# Mutations in a nanobody designed against an ACB domain-containing protein

## The starting design

The starting design was a 114-residue nanobody (VHH), modelled against a largely helical surface of an ACB domain-containing protein. Residues are numbered sequentially along each chain, not by an antibody scheme.

Target sequence: MRFERATKRAFELPTRPSNEKLLEMYALYKQANDGDCEGKPRGGLRERAKWKAWKSVAGTTKAEAMERYCEIVDTLMG

Starting nanobody: QVQLQESGGGLVQAGGSLRLSCAASGSAVLLLFMGWYRQAPGKQREFVAISLDGETEYAGSVKGRFTISRDNAKNTVYLQMNSLEPEDTAVYYCNVDIFSSDYWGQGTQVTVSA

Computed backbone of the complex, before any changes:
Amino acid sequence: MRFERATKRAFELPTRPSNEKLLEMYALYKQANDGDCEGKPRGGLRERAKWKAWKSVAGTTKAEAMERYCEIVDTLMG
Amino acid sequence: QVQLQESGGGLVQAGGSLRLSCAASGSAVLLLFMGWYRQAPGKQREFVAISLDGETEYAGSVKGRFTISRDNAKNTVYLQMNSLEPEDTAVYYCNVDIFSSDYWGQGTQVTVSA
Repeated sequence: MRFERATKRAFELPTRPSNEKLLEMYALYKQANDGDCEGKPRGGLRERAKWKAWKSVAGTTKAEAMERYCEIVDTLMG
Repeated sequence: QVQLQESGGGLVQAGGSLRLSCAASGSAVLLLFMGWYRQAPGKQREFVAISLDGETEYAGSVKGRFTISRDNAKNTVYLQMNSLEPEDTAVYYCNVDIFSSDYWGQGTQVTVSA
């Protein structure tokens, strides 16, 4: 399953995912594109929430992050 | 992918209140962070408020006077502005963040007269 297609399909999900699931999708998207989260959290609420989510998947390979993202989108599409 | 439309701005006397709304349309299912920024003439755009899953953050200058809220069923964020002061005069912008992409509205003018 191609990761790029899944990122486009996510905009067409039939219902809004939970906030937890949205942060998980964000984290896997970042891991897939940029690898492990580095450094310390900076900024306000938005930046810290994003950092925490991304850090939680550190160590996941880019390929595995892509696969997990695609699986989440497939499941949410039903 | 996402279009934002602000409303609710206008002219109000100091001490008054306004409620701004921002409706997101298009592919809005992925909206996680929704917030407000403002820009006064001759100044840089500044942060006002942001909402995430019931958690909120405010700029110090508006804390206690402004309240952000959202209705996820309508993909809409609100800014209740109380005890308005002339220094609050600005164009107010809605902002949403989807992954690494920011989306901005066209802005709504708020003018507070002395």

In CDR1, S27, V29 and L30 gathered around target F11, while L32 lay against target N19, L22 and L23, and F33 against R46, A49 and K50. CDR2 covered target L45 and formed a hydrogen bond from D53 to target N19. In CDR3, D97 made salt bridges with target R46 and K50, and D102 made another with R46.

All structures and binding changes described here were computed, not measured. Each variant was built on the best design available at that point, called the baseline, and compared with it.

## V29A and G54E

Binder V29 rested against target F11, L13 and T15, whereas G54 in CDR2 had no lasting contact. Replacing them with alanine and glutamate left the predicted stability of the complex essentially unchanged. A29 only grazed the target's L13 to P17 loop and L22, and E54 found no steady partner. The valine's packing apparently mattered little, and neither mutation was kept.

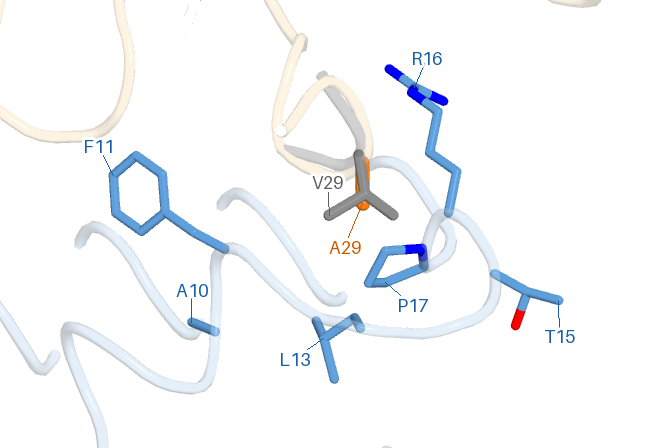
V29A beside target F11, L13 and T15, with the old side chain in gray, the new one in orange and target residues in blue. In every panel, a dashed line is a polar contact in that particular model; a bond that most other predictions lack is treated as absent in the text.

## V29Y and E57H

This variant put tyrosine in place of the same valine and histidine in place of E57, which lay against target G44 and L45 and hydrogen-bonded to the L45 backbone. The pair was predicted to destabilize the complex and was discarded. The new tyrosine hydrogen-bonded to the backbone of target L13 and engaged R16, but H57 scarcely reached G44 and L45. Either the bulkier ring in CDR1 or the loss of the glutamate could have been responsible.

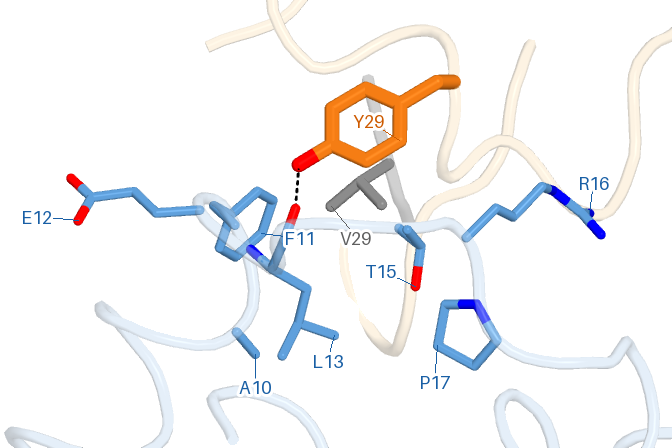
V29Y beside target F11, L13, T15 and R16.

## V29A

Here the valine that touched target F11, L13 and T15 was shortened to alanine on its own. No appreciable change in stability was predicted, so the baseline stood. A29 retained only the contact with L13, and binder D53 lost its hydrogen bond to target N19. The valine's two additional methyl groups seemed dispensable.

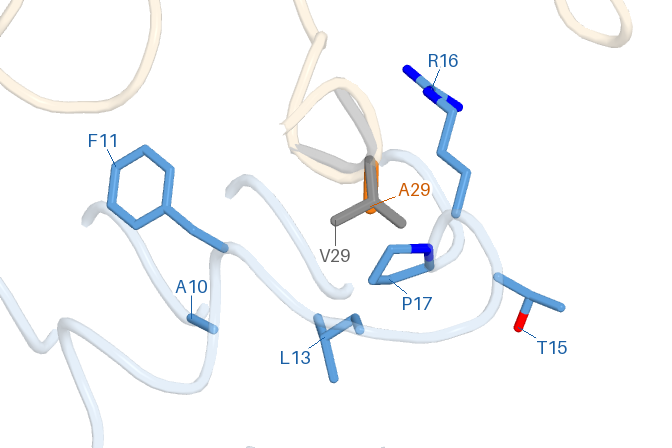
V29A with target F11, L13 and T15.

## L31Y and I98K

Binder L31 formed a backbone hydrogen bond to target R16, and I98 in CDR3 sat against target F11. Changing them to tyrosine and lysine was predicted to destabilize the complex, and both were dropped. The variant could not be placed reliably on the target, so its contacts offered no explanation. A charged lysine would plausibly suit the phenylalanine surface less well than isoleucine, but the tyrosine may also have contributed.

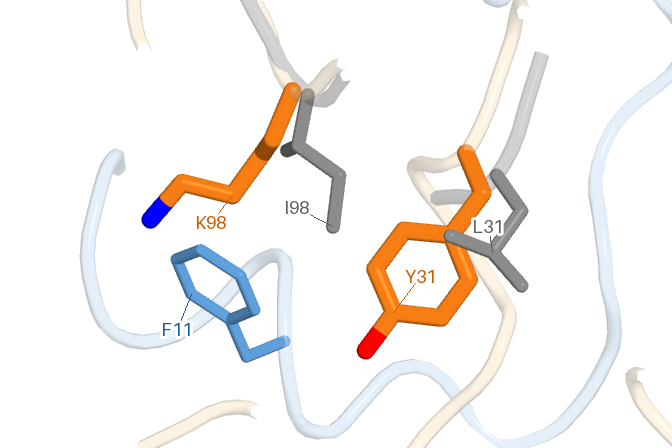
L31Y and I98K, with target F11.

## V29A and S100N

The alanine substitution, at the contact with target F11, L13 and T15, was next combined with asparagine at S100, a serine that brushed target Y29 and K30. The complex was predicted to be about as stable as before, and the baseline was retained. A29 again touched L13, while N100 gained a hydrogen bond to K30. Such a bond may add little where both partners can bond to water instead.

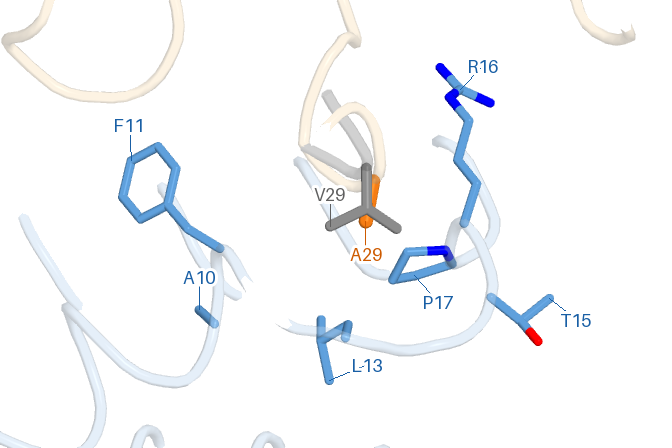
V29A near target F11, L13, T15 and R16.

## L31I

Binder L31, which met target R16 through its backbone, was exchanged for its isomer isoleucine. This mutation was predicted to stabilize the complex and entered the baseline. I31 kept the same hydrogen bond and added no contact of its own. Binder F33 traded target A49 for L45, and D97 lost its packing against target R46 while keeping the salt bridge. These shifts did not clearly explain the gain, although a side chain branched close to the backbone might have favored a suitable CDR1 shape.

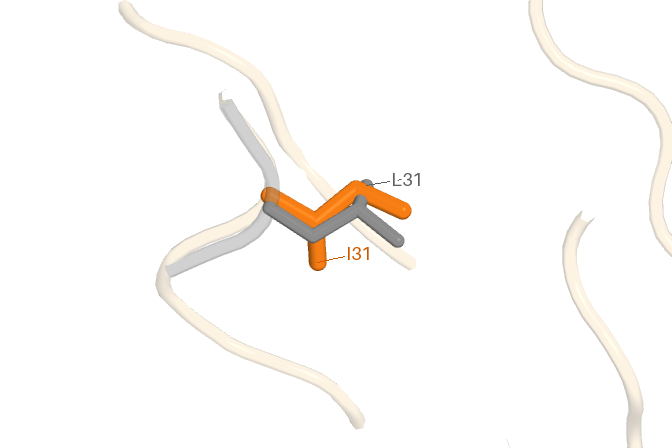
L31I, with no target residue close enough to be drawn.

## D102E

Binder D102 formed a salt bridge with target R46, and glutamate lengthened it by one methylene group. The prediction showed neither stabilization nor destabilization, and the mutation was not adopted. E102 preserved the bridge, and binder L52 picked up a contact with target N19. The flexible arginine could presumably accommodate either length of acid.

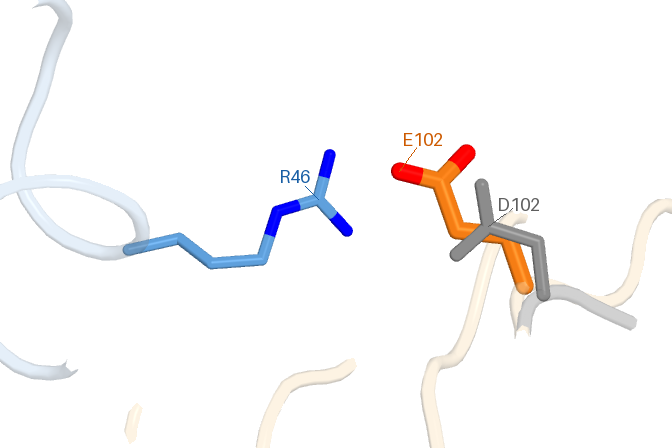
D102E beside target R46.

## F99G and D102E

Binder F99 lay against target M25, Y26, Y29 and Y69, with its backbone hydrogen-bonded to K50. It was replaced by glycine, together with the change to glutamate at D102, the partner of target R46. The combination was predicted to stabilize the complex, and both mutations were carried forward.

G99 gave up all the ring's contacts but kept the bond to K50, and E102 kept the salt bridge. Binder S100 now settled against target Y29, D97 regained its packing on R46, and F33 returned from L45 to A49. Because D102E alone had been neutral on the same baseline, F99G was the likely source of the gain. Removing the ring, or allowing backbone angles peculiar to glycine, may have let CDR3 sit more comfortably.

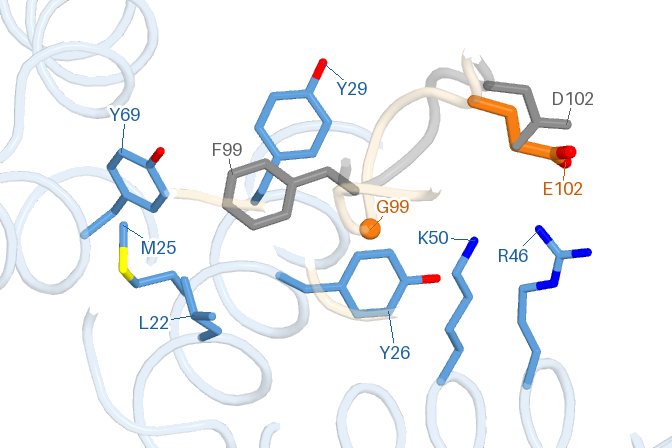
F99G and D102E with target M25, Y26, Y29, R46, K50 and Y69.

## V29A and S101V

In the new baseline, V29 touched target R16 as well as F11, L13 and T15, while S101 had no persistent contact. Mutating them to alanine and valine had no clear effect on predicted stability, and neither was retained. A29 touched only R16, and binder S27 gained a hydrogen bond to the backbone of target F11, perhaps offsetting the lost packing. V101 stayed clear of the target.

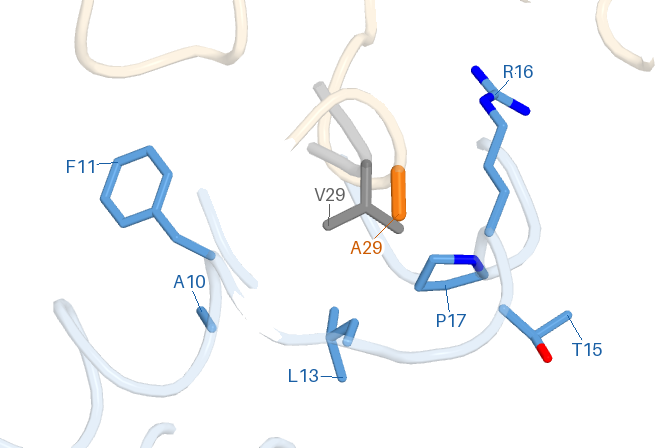
V29A alongside target F11, L13, T15 and R16.

## S27N and E57L

Asparagine replaced binder S27, which rested on target F11, and leucine replaced E57, which contacted target G44 and L45 and bonded to the L45 backbone. A large destabilization of the complex was predicted, and the baseline stayed as it was. N27 still touched F11, whereas L57 touched L45 but lost both G44 and the hydrogen bond. Leucine also removed a negative charge near the segment bearing target R46. Suspicion therefore fell on position 57, though the two mutations were not separated.

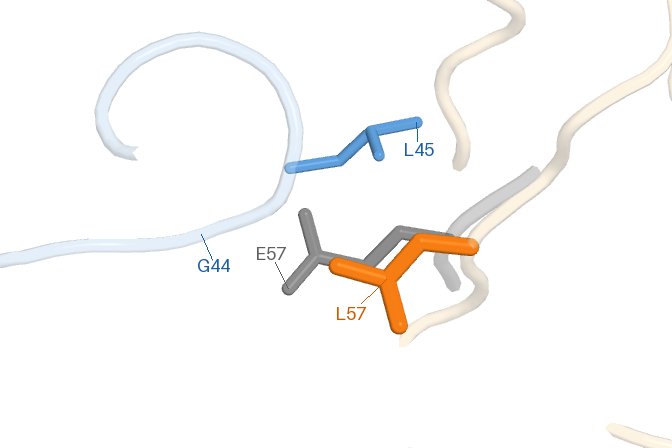
E57L beside target G44 and L45.

## I98Y

Binder I98, in contact with target F11, was changed to tyrosine. The substitution was predicted to destabilize the complex and was set aside. Y98 still lay against F11, and binder L30 gained a contact with target P17, so no lost contact accounted for the result. The larger, more polar ring may have fitted this site less well than an aliphatic side chain.

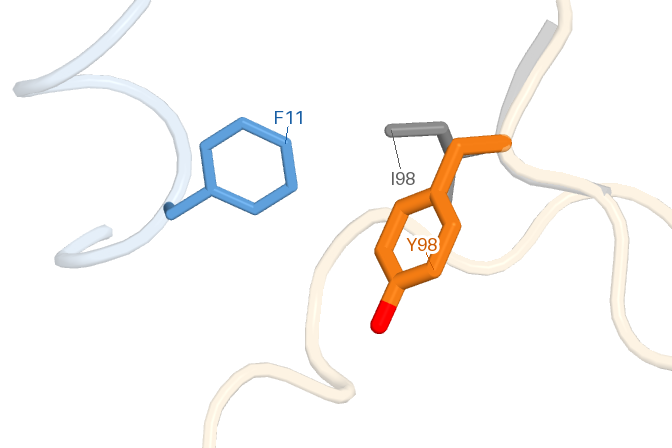
I98Y next to target F11.

## E57D and S100I

Binder E57, with its contacts to target G44 and L45, was shortened to aspartate, and S100, against target Y29, became isoleucine. Predicted stability remained about level, and the pair was not taken up. I100 stayed on Y29, and binder D53 gained a backbone hydrogen bond to target N19. D57 touched L45 but, like leucine, lost G44 and the bond to the L45 backbone. This suggested that negative charge mattered more than that bond, although compensation by I100 could not be excluded.

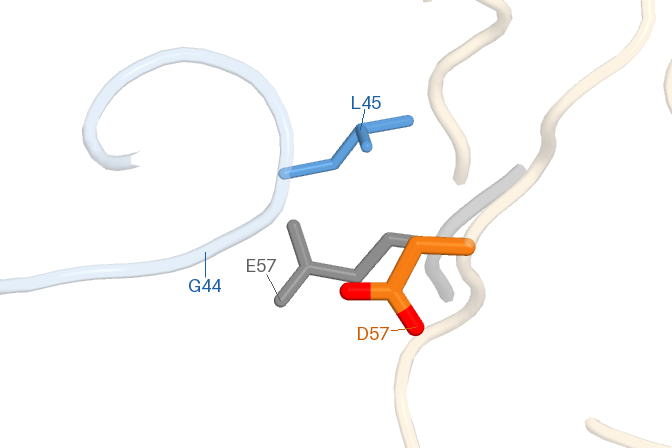
E57D beside target G44 and L45.

## V29A

The single alanine mutation was repeated on the current baseline, where V29 contacted target F11, L13, T15 and R16. It was predicted to leave stability much the same and was not kept. A29 again held only R16, and binder S27 bonded to the backbone of target F11. Valine and alanine thus appeared interchangeable in both backgrounds.

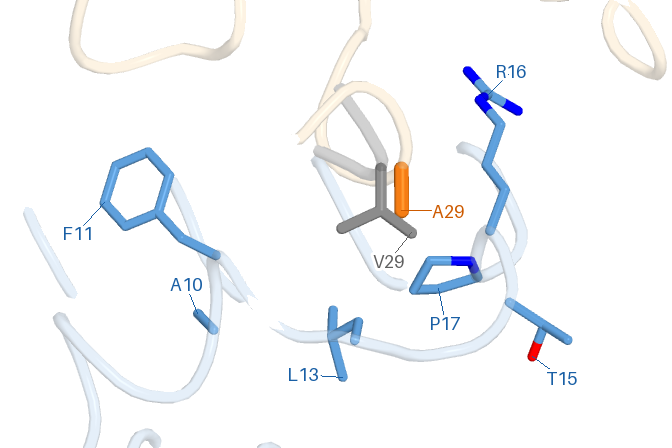
V29A with target F11, L13, T15 and R16.

## S101V

Binder S101, which had no steady partner on the target, was mutated to valine alone. The predicted effect on the complex was negligible, leaving the baseline in place. V101 made no lasting contact either, so its added hydrophobic surface probably had nothing to cover.

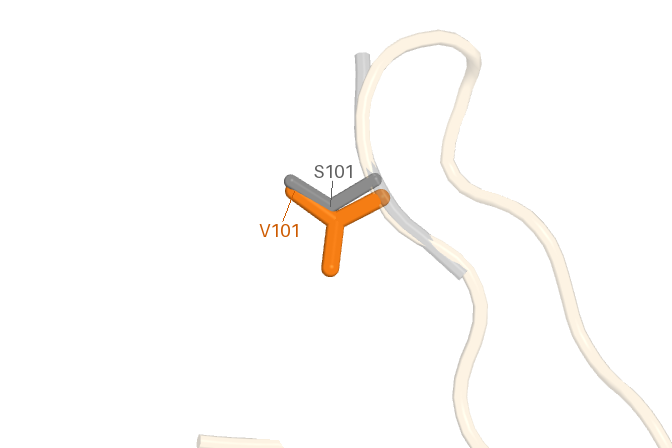
S101V, with no target residue near enough to be drawn.

## I98L and S100I

Leucine replaced binder I98 against target F11, and isoleucine replaced S100 against target Y29. Together they were predicted neither to stabilize nor to destabilize the complex, and they were not adopted. L98 maintained the F11 contact, consistent with a site that accepts aliphatic residues of this size. I100 reached target Y26 as well as Y29, without evident benefit.

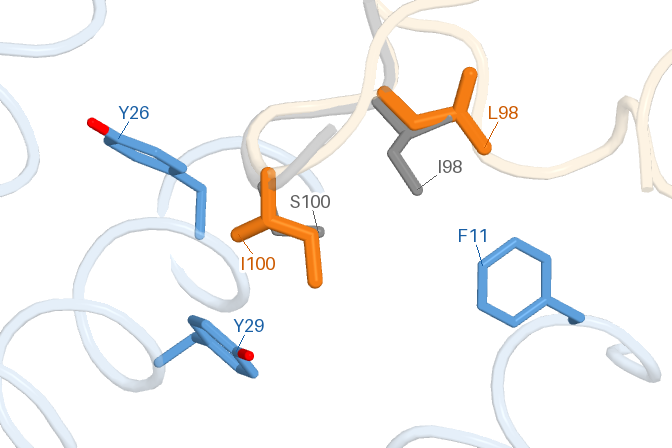
I98L and S100I with target F11, Y26 and Y29.

## S27R

Binder S27, resting on target F11, was replaced by the much longer, positively charged arginine. Stability was predicted to be about the same, and serine was retained. R27 still touched F11, implying room for different side chains. That tolerance made E57L the likelier cause of the earlier large loss, without clearing asparagine itself.

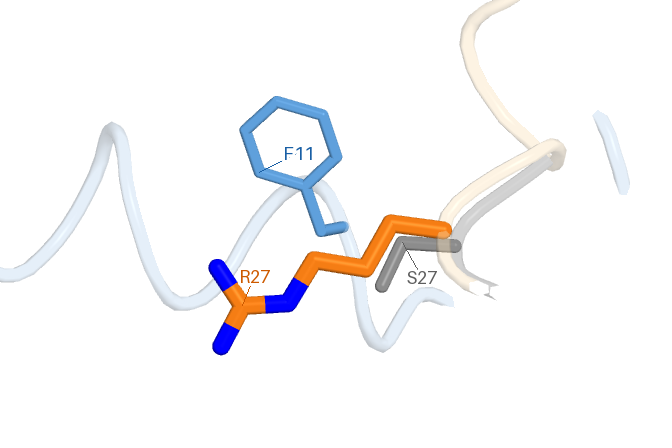
S27R next to target F11.

## The resulting design

The best design carried L31I, F99G and D102E. It was predicted to form a far more stable complex than the starting nanobody, although confidence in its modelled interface was only moderate.

Final nanobody: QVQLQESGGGLVQAGGSLRLSCAASGSAVLILFMGWYRQAPGKQREFVAISLDGETEYAGSVKGRFTISRDNAKNTVYLQMNSLEPEDTAVYYCNVDIGSSEYWGQGTQVTVSA

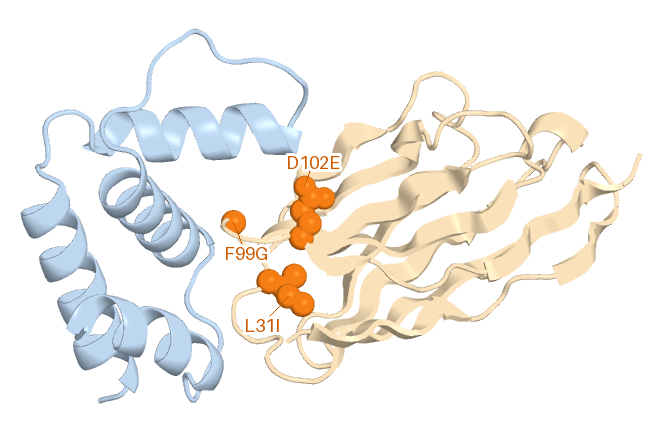
The final complex, with the target in pale blue, the binder in pale orange and the side chains that differ from the start as orange spheres.

## What the predictions favor against this target

The modelled interface combined acidic residues facing a basic patch with hydrophobic packing nearby. Binder D97 paired with target R46 and K50, either acid at position 102 paired with R46, and Y37 and N95 added hydrogen bonds to that arginine. Binder L30 and L32 covered target F11, L22 and L23, while F33 and I50 lay along the helix from L45 to K50. Of these, only position 102 was varied, so the other roles rest on the structures alone.

The predictions favor isoleucine over leucine at binder position 31 and glycine over phenylalanine at 99, both sites that bond to the target through the backbone. They also favor isoleucine or leucine at 98, against target F11, and probably an acid at 57, beside target L45. Positions 27, 100 and 101 tolerated the alternatives serine to arginine, to asparagine or isoleucine, and to valine, respectively, and position 29 accepted alanine. Tyrosine at 98 is best avoided, as, less certainly, are lysine there, tyrosine at 29 or 31, and loss of the charge at 57. Added contacts alone were a poor guide to predicted stability.